# Binder edits against a CBS domain-containing protein from Bacillota

The target was a CBS domain-containing protein from Bacillota; the sequence may cover one domain of it.

Target sequence: MNIAFFLLPKKDVIHLNINSTMRQALERMKYHRYTSVPIIDDDGKYVGVLTEGDLLWKMKNSPELTFMNTQKIPLKDIERHSFNIPVNVDAQMEDLFSYATEQNFVSVVDDNGIFIGIVRRSEIIKYCLNLLNSSHYFPTPKMKDRNSERSLSLT

Starting binder, the first reference: QDDEEDEEDEDEMREFFMRLYRNLIAMYDRAMQQGDKEAAKILEIILYILEAAMGKGPGIFDEEEIEIFAEALQ

In silico complex, binder last:
Amino acid sequence: MNIAFFLLPKKDVIHLNINSTMRQALERMKYHRYTSVPIIDDDGKYVGVLTEGDLLWKMKNSPELTFMNTQKIPLKDIERHSFNIPVNVDAQMEDLFSYATEQNFVSVVDDNGIFIGIVRRSEIIKYCLNLLNSSHYFPTPKMKDRNSERSLSLT
Amino acid sequence: QDDEEDEEDEDEMREFFMRLYRNLIAMYDRAMQQGDKEAAKILEIILYILEAAMGKGPGIFDEEEIEIFAEALQ
Repeated sequence: MNIAFFLLPKKDVIHLNINSTMRQALERMKYHRYTSVPIIDDDGKYVGVLTEGDLLWKMKNSPELTFMNTQKIPLKDIERHSFNIPVNVDAQMEDLFSYATEQNFVSVVDDNGIFIGIVRRSEIIKYCLNLLNSSHYFPTPKMKDRNSERSLSLT
Repeated sequence: QDDEEDEEDEDEMREFFMRLYRNLIAMYDRAMQQGDKEAAKILEIILYILEAAMGKGPGIFDEEEIEIFAEALQ
């Protein structure tokens, strides 16, 4: 199944611009309670993912950094430790299965690297479970289409 | 299940995921015994996702994902 049927489009995805500040990232992630968010550039191209871990380590490794001066830190100065390698919009859901063990969403781009949205891990899990139900379909036995319930009221 | 003396929410969530895991393992073993390679591959993927998440703690799944798994147990 093509991933486009499962896409959460960019307009509905919380994301950051690479030219924003650490304060802006903290506020967006805190307010929405996201542990990670996509980053795009001014041209809409996918840059990567920022995680709460990345922010935590920036604070821990910067002795002069406080919550009062995080607006002075450009997002691009925050070292990112997670790769969230995007998939192309032409991908199939089966191509996303290995991603679901490492990340709670997969970033999706077009042929020009433009960020167009995400596929959430919940969609990948739901797709797998639906495939499982379909693969366990058994042919109806020729006698059983109607009958066992005829007796009646009773059961 | 009728043990009303223990009210630990963490234990309930761990029990739910352990029951889910055991059911999926049993389905996988059955698929392998029956030579149903397609079901076995799908079950491996689901088990792999579940094992990775359970290693990080039961809070790794959001409410939507928990509901999806709960429906699968029914």

All structures and binding outcomes below were computed, not measured, and would need experimental confirmation.

## p.Ile42Phe/p.Tyr48Arg/p.Phe61Gly

With p.Ile42Phe/p.Tyr48Arg/p.Phe61Gly in place, the binder was predicted to bind the target worse, and the reference was kept. In the reference, Ile42 and Tyr48 sat on the binder's second helix, against target Leu131 and Leu132 and target Thr101 respectively. Phe61, in the following loop, lay against target Arg121 and Ile125. The variant could not be placed reliably, so its contacts are unknown. Removing the aromatic side chain at 61 may have contributed, but the three edits were not separated.

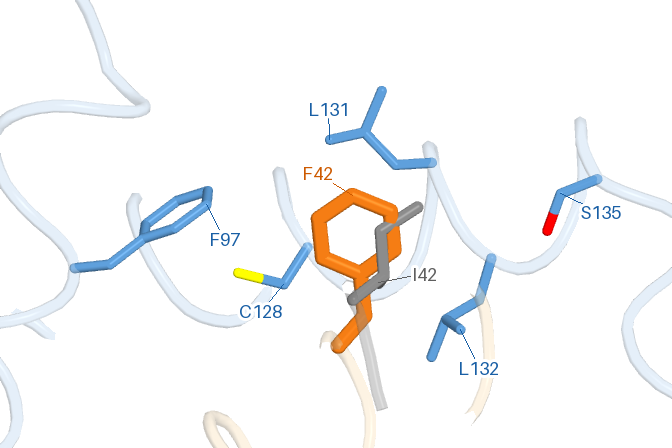
Close-up of p.Ile42Phe, with the old side chain in gray, the new one in orange and target residues Phe97, Cys128, Leu131, Leu132 and Ser135 in blue. Each close-up shows one of several predicted models, with close polar atoms joined by dashes; the text goes by what most predictions agree on, which may be fewer bonds.

## p.Phe61Tyr/p.Glu65Asn

Introduced into the reference, p.Phe61Tyr/p.Glu65Asn was a predicted setback for binding and was not carried forward. Glu65, on the third helix, had formed a salt bridge with target Arg121, and its side chain had hydrogen-bonded to the backbone of target Ser122. Phe61 had packed beside it on Arg121 and Ile125. No trustworthy placement emerged for the variant. Asparagine has no charge to pair with Arg121, which is a likely part of the loss; the share due to Tyr61 is unresolved.

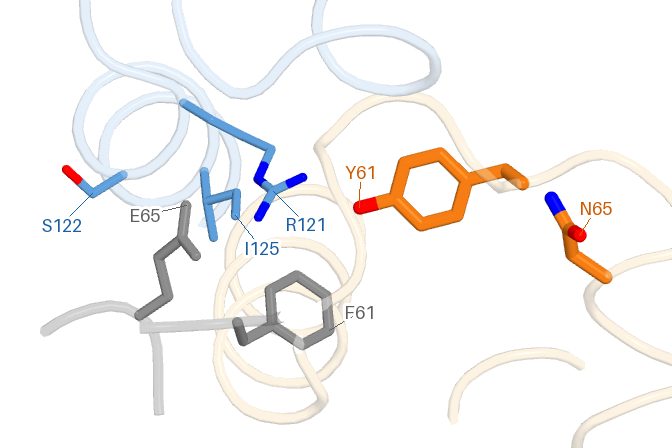
Close-up of p.Phe61Tyr and p.Glu65Asn near target Arg121, Ser122 and Ile125, with the variant laid onto the earlier design's pose.

## p.Met27Ala/p.Ile45Phe

The p.Met27Ala/p.Ile45Phe variant was a far better binder by prediction, and both edits were carried into the reference. On the second helix, Ile45 had met only target Phe97; Phe45 reached Phe97, Ala100, Thr101, Ile124 and Cys128. On the first helix, residue 27 moved from Leu132 to target Tyr137 as the pose shifted. Leu20 and Asn23 gained contact with Phe138, and Asn23 also with Pro139, while Ile49 lost Ala100 and Ala52 lost Thr101. The larger nonpolar surface of Phe45 plausibly helped, although Ala27 arrived with it.

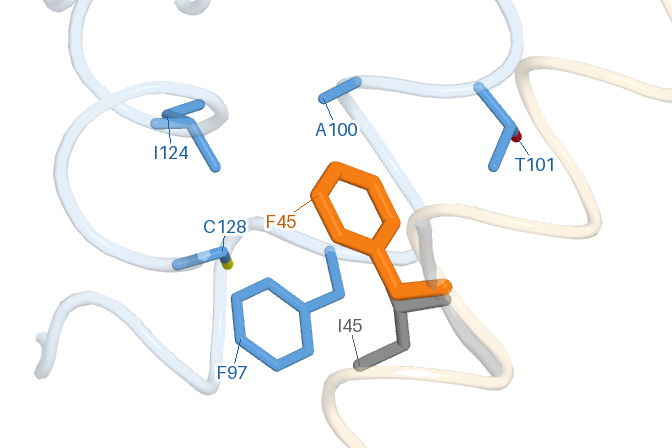
Close-up of p.Ile45Phe with target Phe97, Ala100, Thr101, Ile124 and Cys128, with the old binder laid onto the new pose.

## p.Ile49Leu/p.Asp62Glu/p.Ile68Leu

With p.Ile49Leu/p.Asp62Glu/p.Ile68Leu in place, the binder was predicted to bind the target better, and this variant became the reference. Asp62, in the loop before the third helix, had made no steady contact; Glu62 formed a salt bridge with target Arg120 and a hydrogen bond with target Asn104. Leu49 kept Ile125 but lost Thr101, and Leu68 kept Ser122 and Lys126. The longer acidic side chain at 62 offers the clearest explanation, though the edits were tested together.

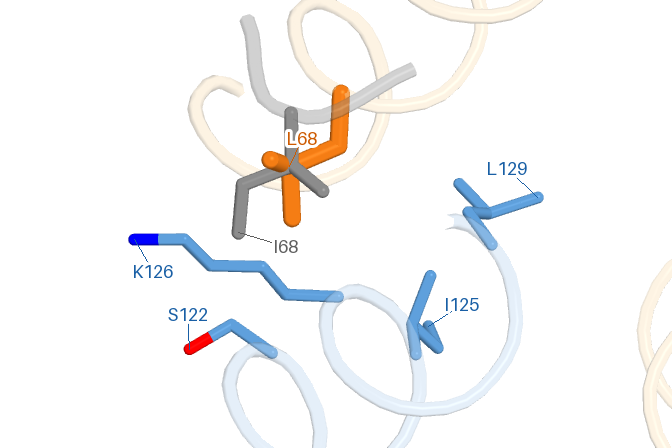
Close-up of p.Ile68Leu with target Ser122, Ile125, Lys126 and Leu129.

## p.Leu20Tyr/p.Asp36Trp/p.Phe69Leu

Introduced into the reference, p.Leu20Tyr/p.Asp36Trp/p.Phe69Leu was a large predicted setback for binding, and the reference stood. Tyr20 exchanged target Phe138 for Pro141. Asp36, in the loop between the first two helices, had hydrogen-bonded to and packed on target Tyr137; Trp36 made no steady contact. Leu69 lost Ile125 and kept only a marginal touch on Leu129. The pose shifted, bringing Phe16 to Pro141 and Lys142 and Ala39 to Phe138, but Asn23 lost Phe138, Pro139 and its backbone hydrogen bond to Thr140. Losing the polar partner for Tyr137 may explain part of the drop.

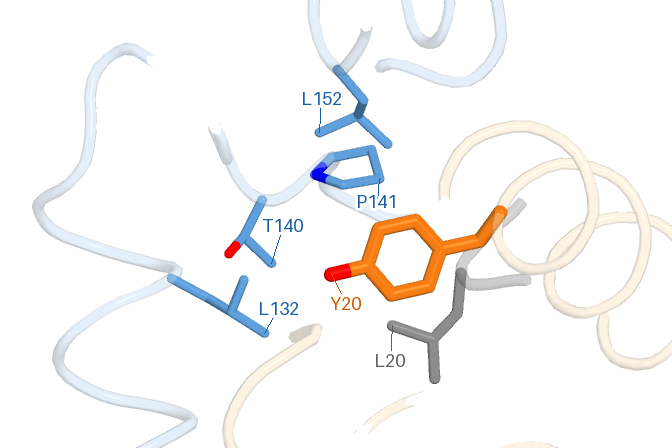
Close-up of p.Leu20Tyr with target Leu132, Thr140, Pro141 and Leu152, with the old binder laid onto the new pose.

## p.Glu15Lys/p.Lys41Ala/p.Phe69Tyr

The p.Glu15Lys/p.Lys41Ala/p.Phe69Tyr variant was a far worse binder by prediction, and none of its edits was kept. Glu15 had no steady target contact in the reference. Lys41 lay against target Phe97, and Phe69, on the third helix, against target Ile125 and Leu129. The model gave no dependable arrangement for the variant. The hydroxyl of Tyr69 may suit those nonpolar neighbors poorly, but the other edits could also have mattered.

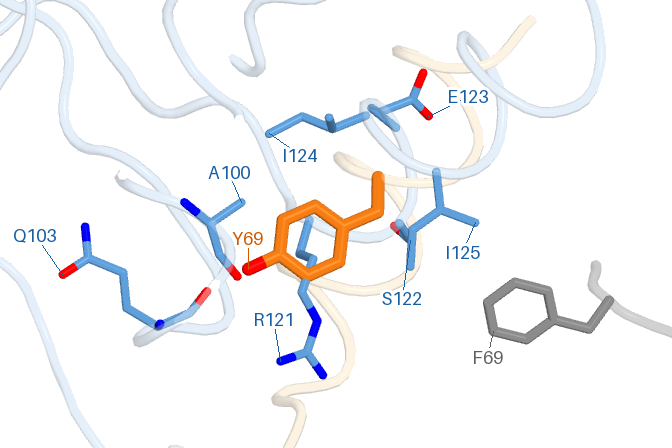
Close-up of p.Phe69Tyr with target Ala100, Gln103, Arg121, Ser122, Glu123, Ile124 and Ile125, with the variant laid onto the earlier design's pose.

## p.Phe16Tyr/p.Ala39Glu/p.Phe61Met

With p.Phe16Tyr/p.Ala39Glu/p.Phe61Met in place, the binder was predicted to bind the target worse, leaving the reference unchanged. Tyr16 gained target Pro139, and Glu39 added a hydrogen bond to the Tyr137 packing that Ala39 already had. Met61 touched Arg121 and Ile125 as slightly as Phe61 had. In the shifted pose, Leu20 reached Pro139, Phe45 reached Ile125 and Ile46 reached Leu132. Asn23, however, lost its packing on Phe138 and Pro139 and its backbone hydrogen bond to Thr140, which may have outweighed the gains.

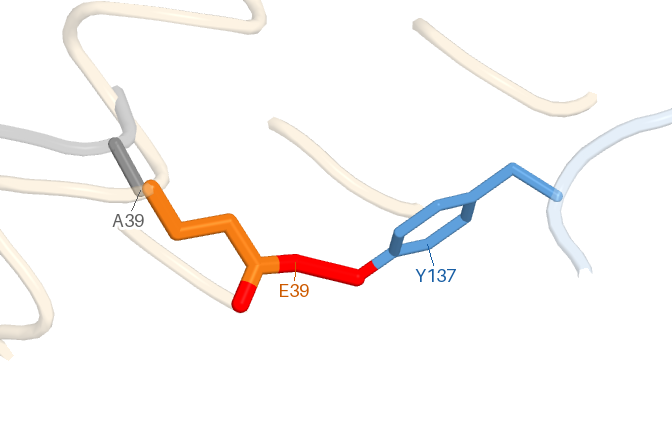
Close-up of p.Ala39Glu with target Tyr137, with the old binder laid onto the new pose.

## p.Gln34Asp/p.Leu43Phe

Introduced into the reference, p.Gln34Asp/p.Leu43Phe was a large predicted setback for binding and was dropped. Asp34, at the end of the first helix, retained both the hydrogen bond and the packing that Gln34 had made with target Tyr137. Phe43 kept Leu132 and added Tyr137. Elsewhere, Leu24 gained Leu132, Ala27 gained Phe138 and Leu68 gained Ile125. Against these, Asn23 lost all its hydrogen bonds to Thr140, both backbone and side chain. That polar loss is a plausible contributor, although it hardly accounts for so large a drop.

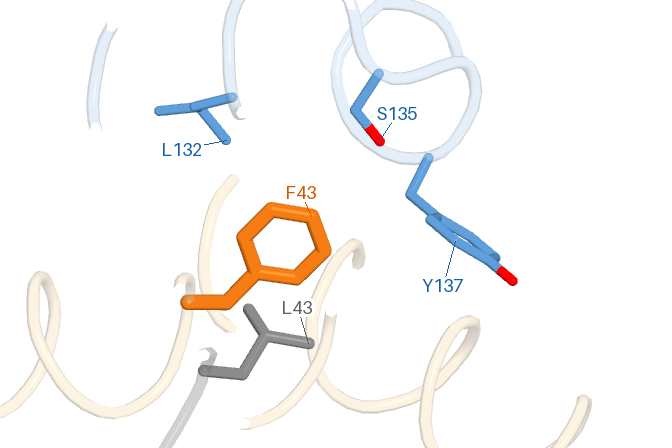
Close-up of p.Leu43Phe with target Leu132, Ser135 and Tyr137.

## p.Ala39Gly/p.Phe45Tyr/p.Phe69Ser

The p.Ala39Gly/p.Phe45Tyr/p.Phe69Ser variant was a far worse binder by prediction, so the reference was retained. Ala39 had packed on target Tyr137, Phe45 on its five-residue patch (Phe97, Ala100, Thr101, Ile124 and Cys128), and Phe69 on Ile125 and Leu129. The variant's position on the target was too uncertain to read contacts from. Serine is small and polar where Phe69 had offered a broad nonpolar surface, a probable but unisolated cause.

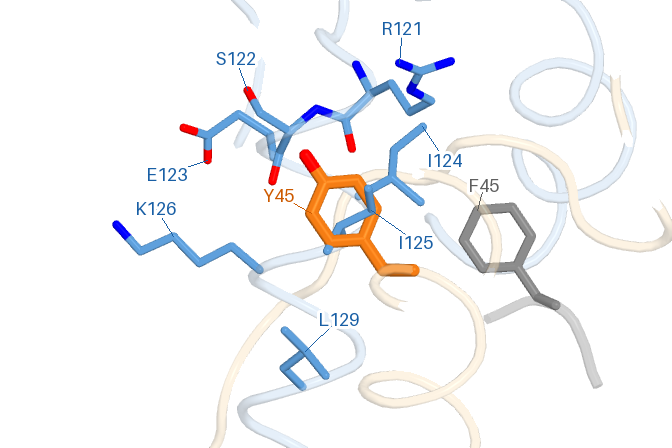
Close-up of p.Phe45Tyr with target Arg121, Ser122, Glu123, Ile124, Ile125, Lys126 and Leu129, with the variant laid onto the earlier design's pose.

## p.Ile60Leu/p.Phe61Gly/p.Phe69Asn

With p.Ile60Leu/p.Phe61Gly/p.Phe69Asn in place, the binder was predicted to bind the target far worse, and the reference did not change. Ile60 had contributed a hydrogen bond from its backbone to target Arg121, Phe61 only a marginal contact, and Phe69 its packing on Ile125 and Leu129. No reliable complex was obtained. Polar Asn69 would be expected to fit poorly against two nonpolar residues, but the edits cannot be ranked.

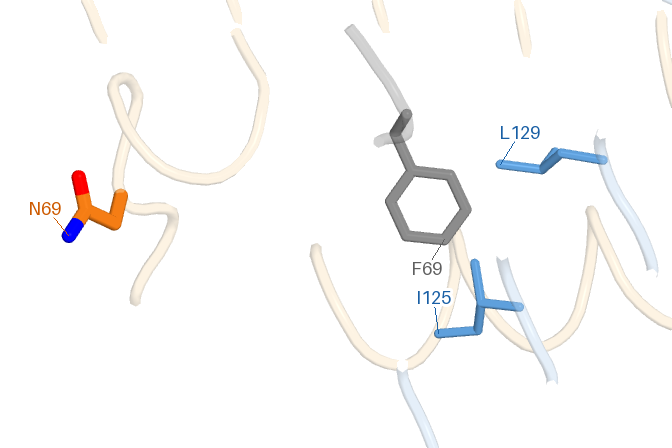
Close-up of p.Phe69Asn with target Ile125 and Leu129, with the variant laid onto the earlier design's pose.

## p.Glu12His/p.Asp36Trp/p.Glu64Trp

Introduced into the reference, p.Glu12His/p.Asp36Trp/p.Glu64Trp was a large predicted setback for binding and went no further. Glu12 had made no steady contact. Asp36 had bonded to target Tyr137, while Glu64, on the third helix, had formed a salt bridge with target Arg120 and packed on Ser122, despite lying near like-charged Glu123. The variant's pose was unresolved. Tryptophan cannot replace the charge of Glu64, which may have cost binding alongside the loss of Asp36.

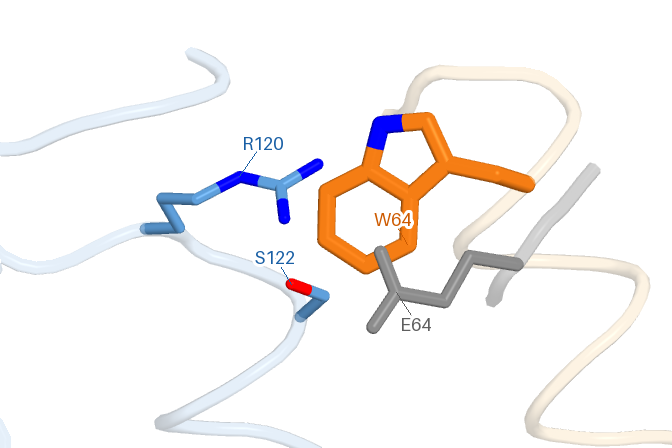
Close-up of p.Glu64Trp with target Arg120 and Ser122, with the variant laid onto the earlier design's pose.

## p.Phe45Asn/p.Glu65Arg

The p.Phe45Asn/p.Glu65Arg variant was a far worse binder by prediction, and the reference was kept. The edits replaced the aromatic side chain on the Phe97–Cys128 patch with a small polar one, and the acid paired with target Arg121 with a base. No settled pose was available. Arg65 would be expected to repel Arg121, but the effect of Asn45 was not separated from it.

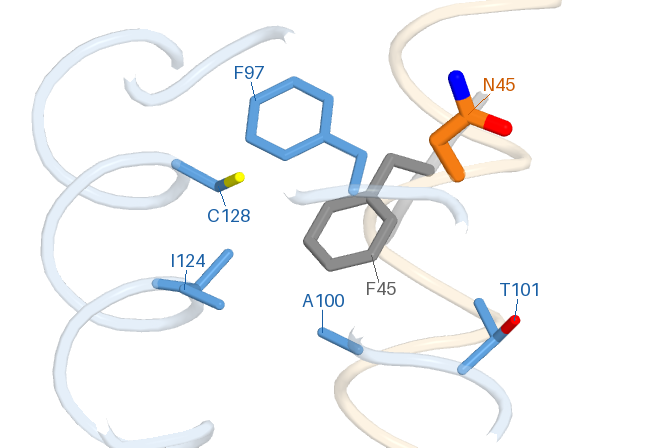
Close-up of p.Phe45Asn with target Phe97, Ala100, Thr101, Ile124 and Cys128.

## p.Phe16Tyr/p.Ile42Thr/p.Phe45Tyr

With p.Phe16Tyr/p.Ile42Thr/p.Phe45Tyr in place, the binder was predicted to bind the target worse, and the edits were not adopted. Residue 16 made no steady contact before or after. Thr42 kept target Cys128 and Leu132 but lost Phe97 and Leu131. Tyr45 preserved every contact of Phe45 and added a hydrogen bond to the backbone of Ala100. Leu68 gained Ile125, Glu38 came near like-charged Glu94, and Asn23 lost Phe138, Pro139 and its backbone bond to Thr140. Polar Thr42 in a largely nonpolar patch may have contributed.

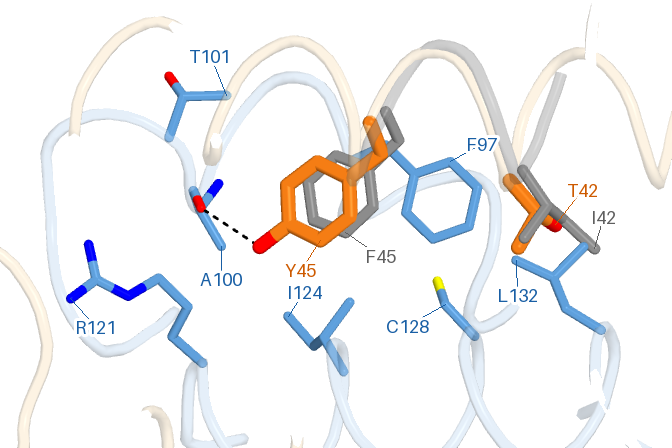
Close-up of p.Ile42Thr and p.Phe45Tyr with target Phe97, Ala100, Thr101, Arg121, Ile124, Cys128 and Leu132.

## p.Ala27Asp/p.Arg30Gln/p.Leu49Phe

Introduced into the reference, p.Ala27Asp/p.Arg30Gln/p.Leu49Phe was a large predicted setback for binding, and the reference remained in place. Asp27 moved from target Tyr137 to Phe138. Arg30 had hydrogen-bonded to Thr140 and to the backbone of Tyr137 while packing on both; Gln30 made no steady contact. Phe49 exchanged Ile125 for Ala100, Thr101 and Arg121. The pose shifted, and Asn23 lost Phe138 and hydrogen bonds to Thr140. The disappearance of Arg30's contacts is the likeliest single contributor.

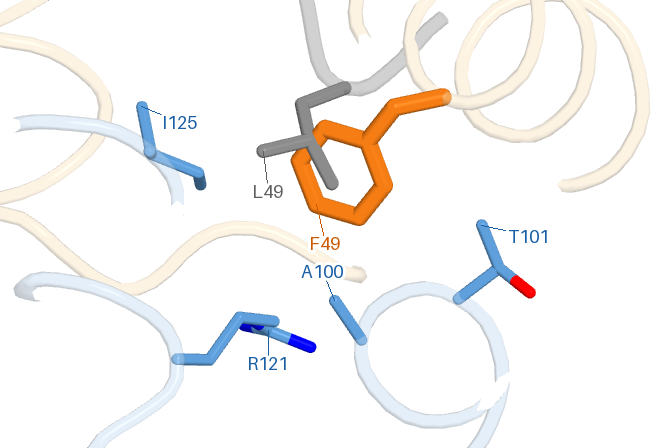
Close-up of p.Leu49Phe with target Ala100, Thr101, Arg121 and Ile125.

## p.Glu15Lys/p.Glu65Gln/p.Gln74Glu

The p.Glu15Lys/p.Glu65Gln/p.Gln74Glu variant was a far worse binder by prediction and was set aside. Lys15 made no steady contact, like Glu15, and Glu74 lost a marginal touch on target Pro139. Gln65 still packed on Ser122 and Ile125, and gained packing on Arg121 and a hydrogen bond to Asn104, but lost the Arg121 salt bridge and the bond to Ser122's backbone. Asn23 and Arg30 also lost contacts with Thr140. The missing charge at 65 plausibly mattered most.

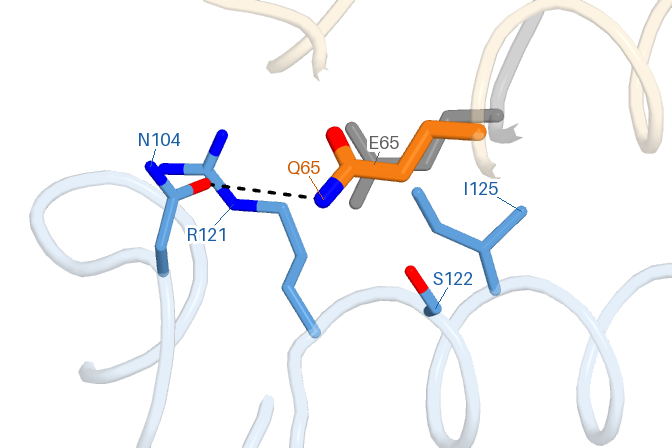
Close-up of p.Glu65Gln with target Asn104, Arg121, Ser122 and Ile125.

## p.Ile42Ala/p.Ile46Leu/p.Ala70Val

With p.Ile42Ala/p.Ile46Leu/p.Ala70Val in place, the binder was predicted to bind the target better, and all three edits entered the reference. Ala42 gave up target Leu131 but kept Phe97, Cys128 and Leu132. Leu46 held Ile125 and Cys128 and added Leu129; residue 70 made no steady contact either way. Glu38 gained Leu131 and Leu68 gained Ile125, while Asn23 lost its backbone bond to Thr140 and Arg30 its packing there. A small nonpolar residue at 42 may suit this patch, but its effect was not isolated.

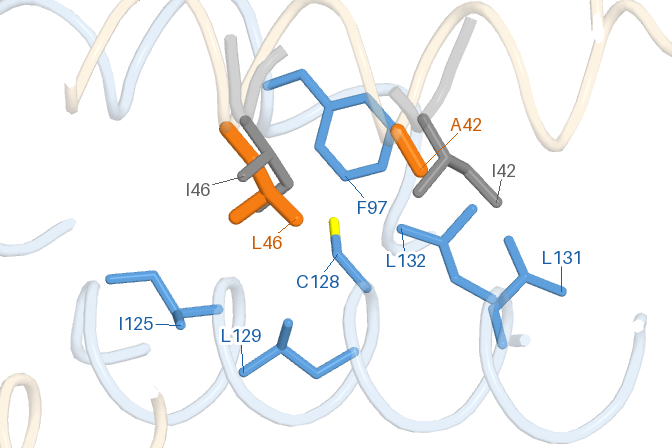
Close-up of p.Ile42Ala and p.Ile46Leu with target Phe97, Ile125, Cys128, Leu129, Leu131 and Leu132.

## p.Glu8Tyr/p.Ala52Lys/p.Ile60Gly

Introduced into the reference, p.Glu8Tyr/p.Ala52Lys/p.Ile60Gly was a roughly neutral change for predicted binding, so the reference was not replaced. Tyr8 made no steady contact, as before. Lys52 gained a salt bridge with target Glu102 and a hydrogen bond to the backbone of Thr101. Gly60 kept the backbone bond to Arg121, which does not require a side chain. Glu65 lost its bond to Ser122's backbone, perhaps offsetting the gain at 52.

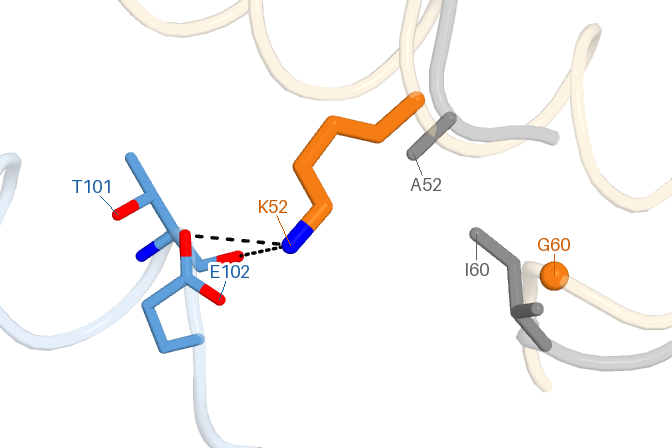
Close-up of p.Ala52Lys and p.Ile60Gly with target Thr101 and Glu102.

## Final design

The best design overall was the p.Ile42Ala/p.Ile46Leu/p.Ala70Val variant, which also carried Ala27, Phe45, Leu49, Glu62 and Leu68. It was predicted to bind far better than the starting binder.

Final binder sequence: QDDEEDEEDEDEMREFFMRLYRNLIAAYDRAMQQGDKEAAKALEFLLYLLEAAMGKGPGIFEEEEIELFVEALQ

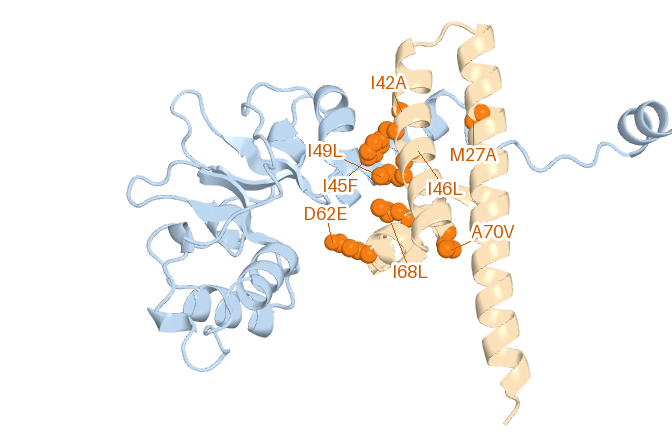
The whole final complex, with the target in pale blue, the binder in pale orange and the side chains that differ from the start as orange spheres.

## What this target wants from a binder

The predictions favored a nonpolar second helix. Phe45 covers the patch from target Phe97 to Cys128; variants with Tyr or Asn there fared worse, always alongside other edits. Position 42 favored small, nonpolar Ala over Phe or Thr, and Leu served at 46 and 49. On the third helix, Phe69 meets Ile125 and Leu129, and every variant replacing it did far worse, though never by that edit alone.

Acids suit the target's arginines: Glu62 and Glu64 pair with Arg120, and Glu65 with Arg121. Variants with Asn, Gln or Arg at 65 all lost predicted binding. At the other edge, the predictions favored keeping Asp36 and Arg30 near Tyr137, with Asn23 near Phe138 and Thr140.

What to avoid is polar substitution in the nonpolar patch, loss of acids facing the arginines, and Trp at 36. An added contact alone was no guarantee: Tyr45 and Lys52 each gained hydrogen bonds in variants that were not predicted to improve. Because edits were tested in groups, these preferences remain provisional.